Antibody variants against cell shape determination protein CcmA

The target, bacterial CcmA: MFGNKTTQGSAAPQTAHIGANIRIKGEIDSPEHVFLAGSLDGDITCDQLTVDDTGRVKGKITAKLAVIDGHVDGDIVVERLQIKSKATVKGSLTYKSIEVAEGAQIDGNFVQVIQKPQKEGVALPKTEK

The starting antibody Fv, with its heavy (H:) and light (L:) chains each numbered sequentially: VH: QVQLQESGPGLVKPSETLSLTCTVSGFSVSLYDLHWVRQAPGKGLEWLGVINPFFNTHYNTPFTSRLTISVDTSKNQFSLKLSSVTAADTAVYYCARMFSDALDHWGQGTLVTVSS VL: EIVLTQSPDFQSVTPKEKVTITCRASQSVDSRLHWYQQKPDQSPKLLIKHASTLHSGIPSRFSGSGSGTDFTLTINSLEAEDAATYYCQQSYTSSLTFGQGTKLEIK

The two are predicted to dock like this:
Amino acid sequence: MFGNKTTQGSAAPQTAHIGANIRIKGEIDSPEHVFLAGSLDGDITCDQLTVDDTGRVKGKITAKLAVIDGHVDGDIVVERLQIKSKATVKGSLTYKSIEVAEGAQIDGNFVQVIQKPQKEGVALPKTEK
Amino acid sequence: QVQLQESGPGLVKPSETLSLTCTVSGFSVSLYDLHWVRQAPGKGLEWLGVINPFFNTHYNTPFTSRLTISVDTSKNQFSLKLSSVTAADTAVYYCARMFSDALDHWGQGTLVTVSS
Amino acid sequence: EIVLTQSPDFQSVTPKEKVTITCRASQSVDSRLHWYQQKPDQSPKLLIKHASTLHSGIPSRFSGSGSGTDFTLTINSLEAEDAATYYCQQSYTSSLTFGQGTKLEIK
């Protein structure tokens, strides 16, 4: 009994697959899922991100869910963060929830977001050196 | 495919609250910094404030006591409320999103006139 | 507050000529300065981000340069459709600021 409300249902999310031999210097802005096995020098925003164990990101990651099994040098801003056992991460990690597998190597700051968005909220600093 | 659209009353009486909604499509309000900017007739752009993916807000100093920016994730919208308005608040109001540190998409803008 | 001062406020320019607009920040903003174009009765449009990176879909006659406090927007062969007001904007702090604008007219 899966509803076939095809006129109301949007297309299923698509996954952009970036293979291990691809090197990108630029920005990725996607409303969908991204699977990254290659290298990105730049920022990425998407709904769900998987950084495969061969994947590398130098830049800021913003997502609802990020699953990291590769190398990240930069800030991670996600609702749910999963750092797998082969991952190496350097930078500030901002999240609502996090899982870290045994073996992951993380060098940076952990910032958990717990508060309401209203009058007591404060935007995170965007200034860097 | 990214779109933002402001909506709300075009006329507001002095001392009342100006209330606008930005409806977006092609992206999720929970993944981007979301901004309000206004432009008084014949004047430049004035930044009002931002709400980030964690729903924290930061307002331009003159507006800290009057401005509220909020998000409705279920409707994929974000909103502006500006209380105790005067004629000086007459302006075109824009919503905009930030990607990679720049305001890369803007709504078409909506004129709000504060008049008796 | 970081103040951005543009120069000139207004410029009347012949088509095909080179136009230079400057933006000076009251303190260093590194490369976190962006340029927008606003045509009459339209919303602003992003032209240049991070001082020198051309935004997708923007014609190559537009370019940007600078870092720190002094920035330049260049239009290398002005076209009639470039008549607009141009704004710089810094994102170095969480309190964004815009320059006062530079209006270009075609003559």

Every structure and binding outcome here is a prediction from a computed model of the interface, not a measurement.

1. What happens when H:phenylalanine 54 to asparagine is paired with H:threonine 57 to isoleucine? Prediction: binding is essentially unchanged, so the starting design stays the parent. H:Phe54 rests against target Val77, Thr94 and Val113, whereas asparagine keeps only Val113. The pose shifts and H:Phe55 meets target Gln115, which may compensate. Position 57 makes no lasting contact either way.

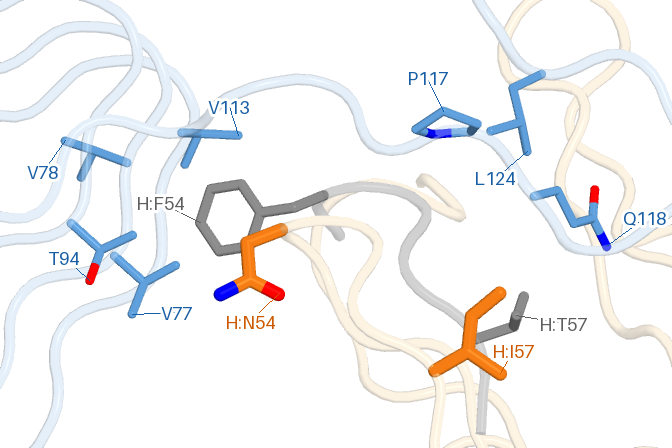
H:phenylalanine 54 to asparagine and H:threonine 57 to isoleucine, with old side chains gray, new ones orange and target residues, including Val77, Thr94 and Val113, blue. The close-ups each come from a single predicted structure, whose polar contacts are dashed; the text counts only contacts that most of the models share.

2. What does H:leucine 31 to glutamate do? Prediction: a large loss in predicted binding. Leucine lies against target Ala63 and Lys64, while the variant cannot be placed reliably. This spot may prefer a nonpolar side chain to a charged one, despite the neighbouring lysine.

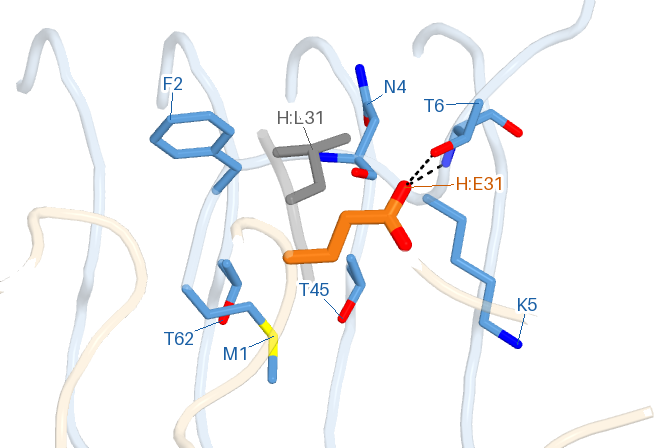
H:leucine 31 to glutamate, with target residues including Thr45 and Thr62.

3. How does H:tyrosine 32 to serine fare? Prediction: the modelled interaction gets weaker. Tyrosine hydrogen-bonds to target Asp29 and leans on Thr45, and without it no dependable pose emerges. Serine keeps a hydroxyl but is probably too short to do either job.

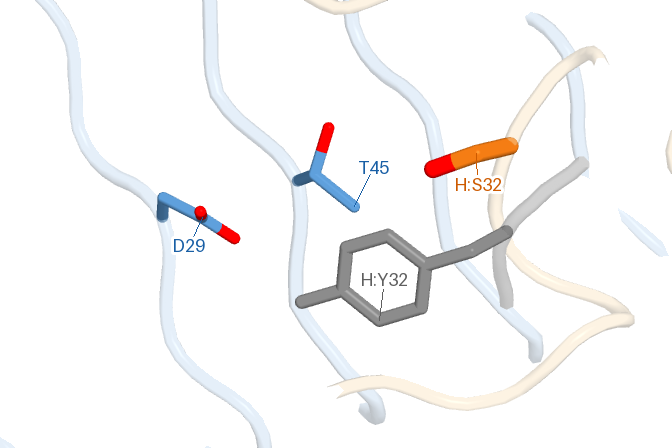
H:tyrosine 32 to serine, with target Asp29 and Thr45.

4. What follows from H:phenylalanine 99 to histidine plus H:aspartate 101 to glutamate? Prediction: the modelled interface deteriorates sharply. H:Phe99 covers target Glu27, Asp29 and Thr45, while H:Asp101 has no regular partner. The smaller, more polar ring is the likelier cause, though the edits come together and the new pose is uncertain.

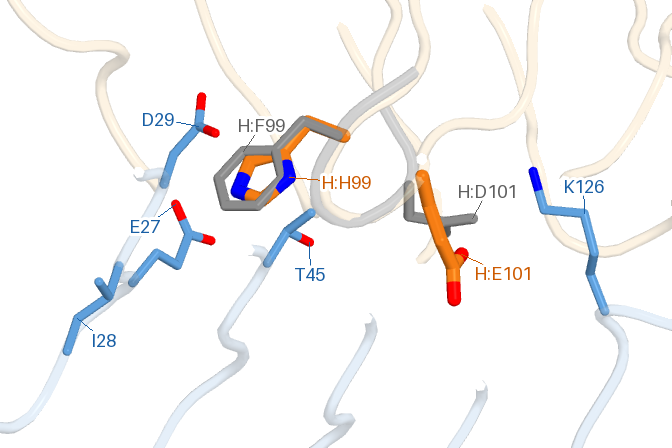
H:phenylalanine 99 to histidine and H:aspartate 101 to glutamate, laid onto the parent's pose, with target Glu27, Asp29 and Thr45.

5. What about H:phenylalanine 55 to tyrosine with L:arginine 32 to glutamine? Prediction: this variant is expected to bind more weakly. In the parent, H:Phe55 only grazes target Lys116 and L:Arg32 has no consistent contact. The variant has no trustworthy placement, and these sparse contacts do not explain the loss.

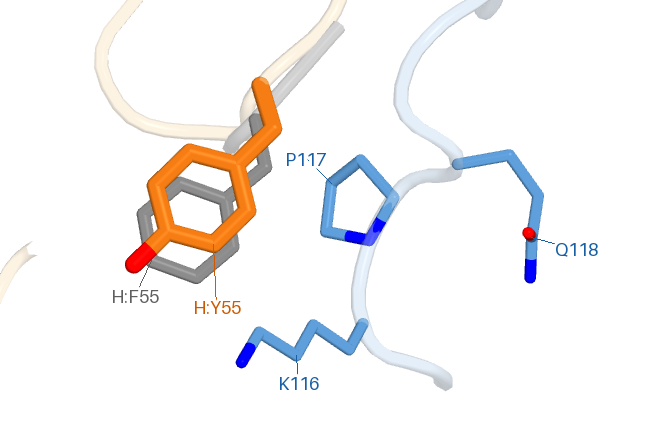
H:phenylalanine 55 to tyrosine, with target Lys116, Pro117 and Gln118.

6. How do H:serine 100 to arginine and L:tyrosine 92 to leucine play out? Prediction: modelled binding is greatly reduced. H:Ser100 hydrogen-bonds to target Glu27 and Asp43, while L:Tyr92 has no stable contact. Arginine complements those acids in charge but may be too bulky, although the paired edit and unsettled pose leave that unproven.

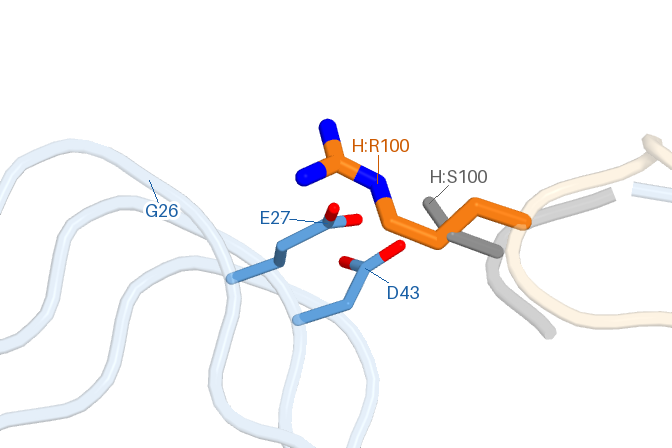
H:serine 100 to arginine, with target Gly26, Glu27 and Asp43.

7. What comes of H:asparagine 56 to aspartate with H:serine 100 to tyrosine? Prediction: a loss in modelled binding, with no clear pose. H:Asn56 merely brushes target Lys116. Tyrosine holds its hydroxyl much farther out than serine, so it may disrupt the hydrogen bonds to target Glu27 and Asp43.

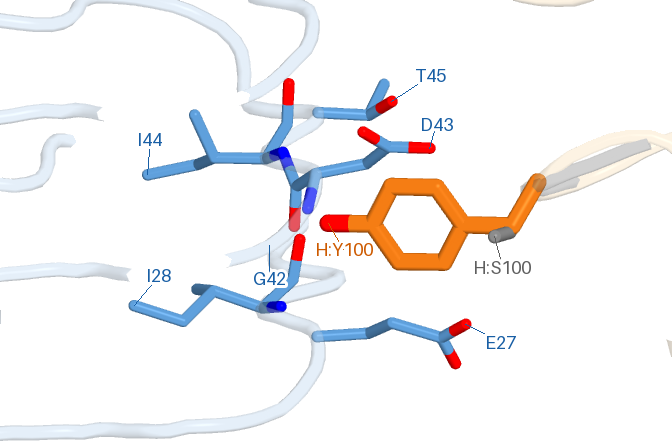
H:serine 100 to tyrosine, laid onto the parent's pose, with target Glu27, Asp43 and Thr45.

8. What is the effect of H:leucine 31 to valine plus H:asparagine 56 to glutamine? Prediction: the modelled interface deteriorates. The new geometry is unresolved, but valine may be too short to match leucine's fit against target Ala63 and Lys64. The edit at position 56, near target Lys116, could also contribute.

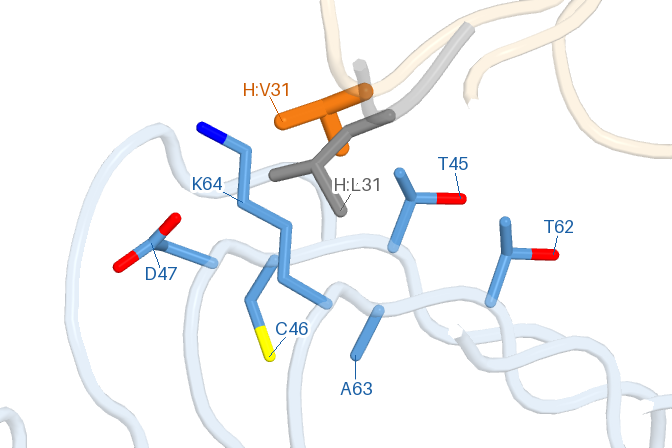
H:leucine 31 to valine, with target Cys46, Asp47, Ala63 and Lys64.

9. How does H:asparagine 56 to methionine combine with H:phenylalanine 99 to asparagine? Prediction: the modelled interaction gets much weaker. The antibody finds no convincing position. A small amide probably cannot replace the broad ring lying over target Glu27, Asp29 and Thr45, though that edit is not isolated.

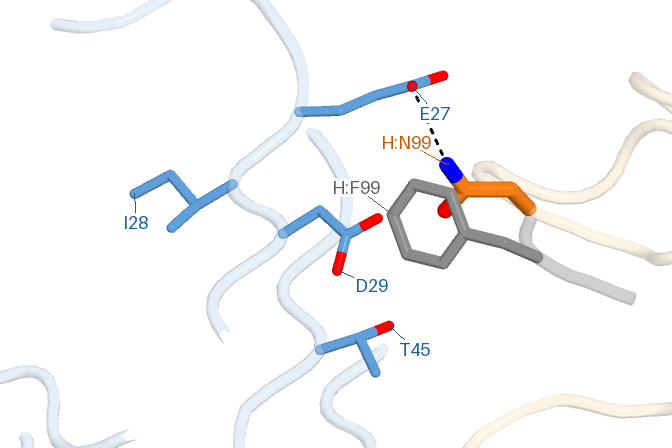
H:phenylalanine 99 to asparagine, with target Glu27, Ile28, Asp29 and Thr45.

10. And H:asparagine 56 to valine with H:phenylalanine 99 to threonine? Prediction: another large predicted loss, again without a reliable structure. Histidine, asparagine and threonine at position 99 each come with a second edit, but their shared outcome suggests that phenylalanine's broad nonpolar face matters.

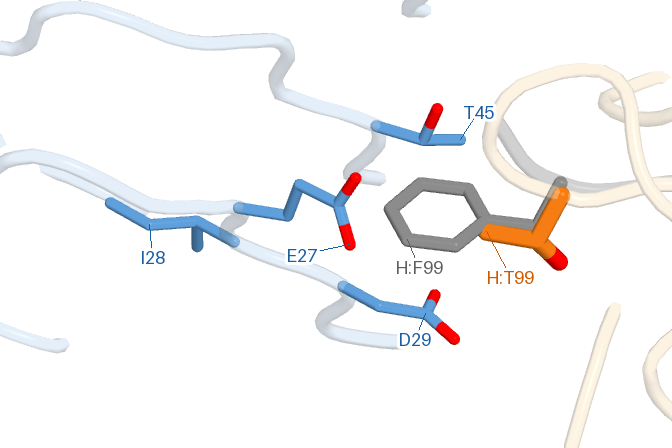
H:phenylalanine 99 to threonine, laid onto the parent's pose, with target Glu27, Asp29 and Thr45.

11. What does H:phenylalanine 55 to methionine do? Prediction: modelled binding stays about level, and the starting design is still the parent. The pose shifts, with methionine skimming target Lys116 and Gln118 where phenylalanine skimmed Lys116. So light a contact apparently needs no ring.

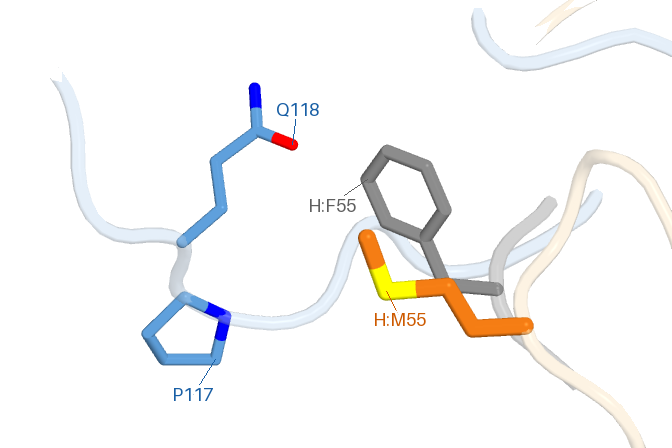
H:phenylalanine 55 to methionine, with target Pro117 and Gln118.

12. How does H:proline 53 to methionine fare? Prediction: the modelled interface improves, and this variant becomes the parent. Proline has no persistent contact, whereas methionine reaches target Thr62. In the shifted pose, H:Ser30 hydrogen-bonds to target Lys64 and H:Phe55 meets target Gln115 and Gln118, while H:Ser100 loses its packing against target Glu27. Both longer reach and a freer backbone may help.

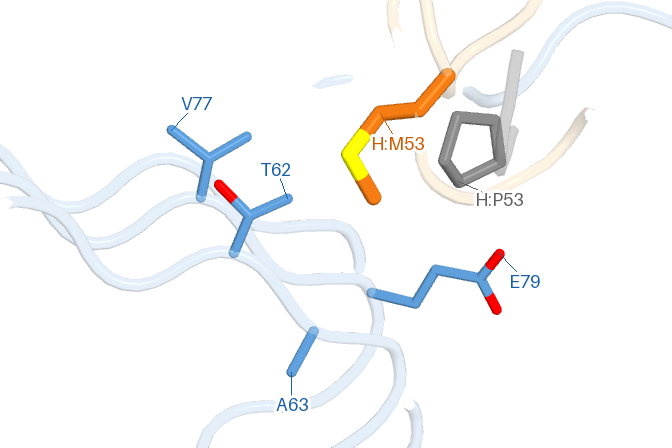
H:proline 53 to methionine, with target Thr62, Ala63, Val77 and Glu79.

13. What follows from H:asparagine 56 to glutamine with L:threonine 93 to valine? Prediction: the variant is expected to bind more tightly, and both edits carry forward. H:Asn56, by now resting on target Lys116, gives way to a glutamine that grazes target Val113, Gln118, Val122 and Leu124. L:Val93 brushes target Glu128, where threonine had no regular partner. As the pose moves, H:Tyr32 adds packing against target Asp29 and H:Phe55 eases off target Gln118. The gain may reflect this repositioning, and neither edit can take sole credit.

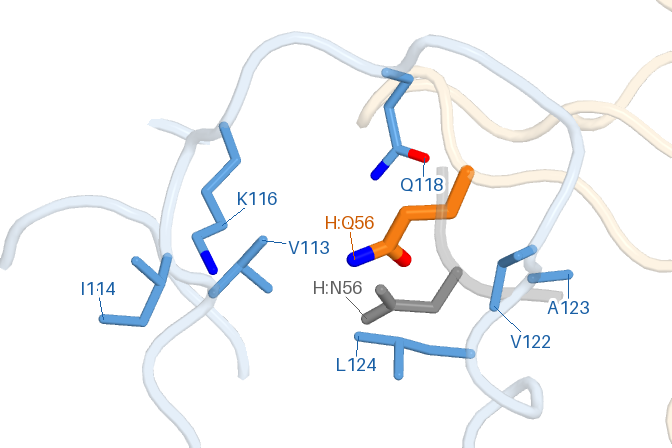
H:asparagine 56 to glutamine, with target Val113, Lys116, Gln118, Val122 and Leu124.

14. What about H:phenylalanine 55 to glutamate plus H:histidine 58 to tyrosine? Prediction: a gain in modelled binding, making this the new parent. H:Tyr58 settles against target Ala123, where histidine had no lasting contact, and H:Met53 regains its packing on target Thr62. Position 55 trades faint contacts with target Gln115 and Gln118 for a faint one with Lys116. The tyrosine's packing, charge attraction to the lysine, or both could be responsible.

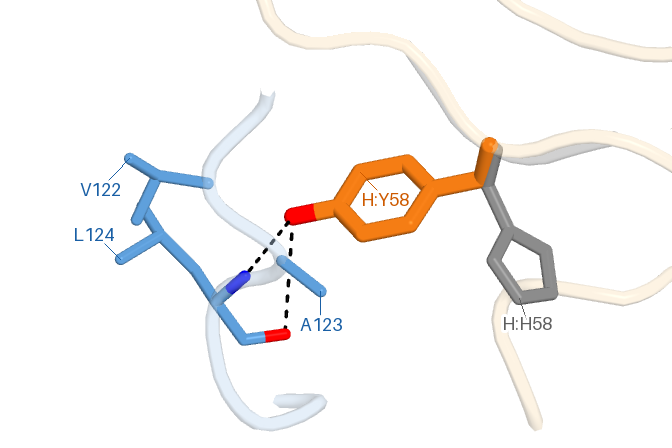
H:histidine 58 to tyrosine, with target Val122, Ala123 and Leu124.

15. What comes of H:serine 28 to tryptophan with H:serine 100 to arginine? Prediction: modelled binding is sharply reduced, and the parent stands. H:Ser28 only skims target Lys64, while H:Ser100 hydrogen-bonds to target Glu27 and Asp43. The variant's placement is uncertain, but the echo of variant 6 suggests crowding at position 100.

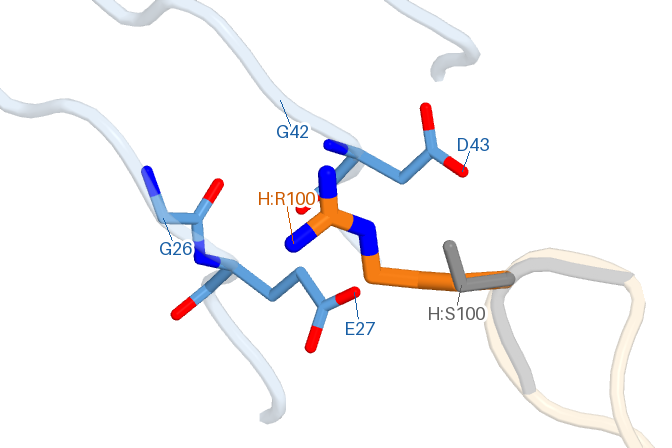
H:serine 100 to arginine, laid onto the parent's pose, with target Glu27, Gly42 and Asp43.

16. How do L:arginine 32 to methionine and L:tyrosine 92 to phenylalanine play out? Prediction: the modelled interaction gets weaker, so neither is kept. L:Met32 loses arginine's slight contact with target Lys129. L:Phe92 lies against that lysine, whereas tyrosine grazed target Glu128. H:Asp101 also comes close to target Asp43, and repulsion between these acids may outweigh the new packing.

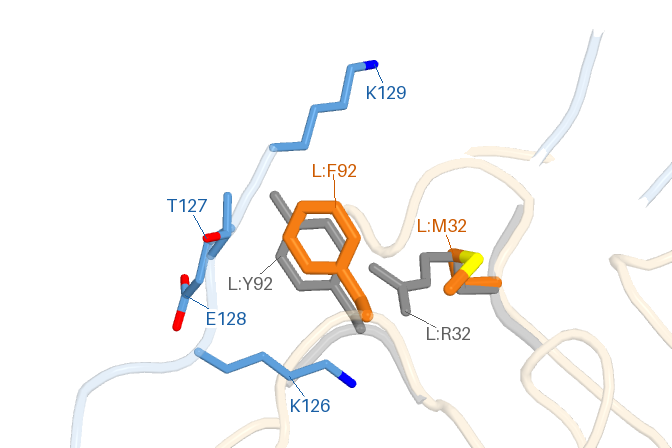
L:arginine 32 to methionine and L:tyrosine 92 to phenylalanine, with target Lys126, Thr127, Glu128 and Lys129.

The best design overall is variant 14, which carries H:Met53, H:Glu55, H:Gln56, H:Tyr58 and L:Val93. Its predicted binding is far better than the starting design's, and its interface is modelled with moderate confidence.

Its sequence: VH: QVQLQESGPGLVKPSETLSLTCTVSGFSVSLYDLHWVRQAPGKGLEWLGVINMFEQTYYNTPFTSRLTISVDTSKNQFSLKLSSVTAADTAVYYCARMFSDALDHWGQGTLVTVSS VL: EIVLTQSPDFQSVTPKEKVTITCRASQSVDSRLHWYQQKPDQSPKLLIKHASTLHSGIPSRFSGSGSGTDFTLTINSLEAEDAATYYCQQSYVSSLTFGQGTKLEIK

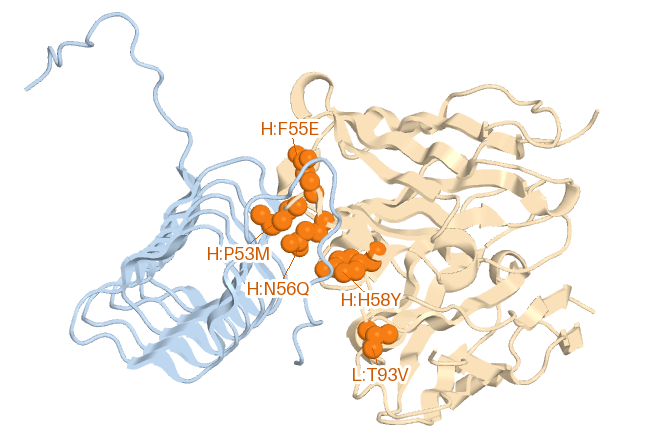
The final complex, with the target pale blue, the binder pale orange and side chains that differ from the start as orange spheres.

What does CcmA want from a binder? At the acidic patch of target Glu27, Asp29 and Asp43, the predictions favor a hydrogen-bonding aromatic at H:Tyr32, a broad nonpolar ring at H:Phe99 and a small hydrogen-bond donor at H:Ser100. H:Arg97 and L:Lys49, neither of them varied, form salt bridges to target Asp29 and Glu27 respectively.

Beyond that patch, the predictions favor nonpolar side chains with enough reach: H:Leu31 against target Ala63 and Lys64, and H:Met53 against target Thr62. H:Ser30 adds a hydrogen bond to target Lys64, and the ring of H:Tyr58 on target Ala123 may help too. H:Phe54 covers the surface around target Val77 and Val113, although an early variant loses that ring at no clear cost. Its neighbour at position 55 accepts methionine or glutamate.

The predictions argue against a charged or shorter replacement for H:Leu31, a small one for H:Tyr32, a smaller polar one for H:Phe99 and a bulky one for H:Ser100, even when its charge complements the target. More tentatively, they also disfavor edits that bring another acid close to target Asp43.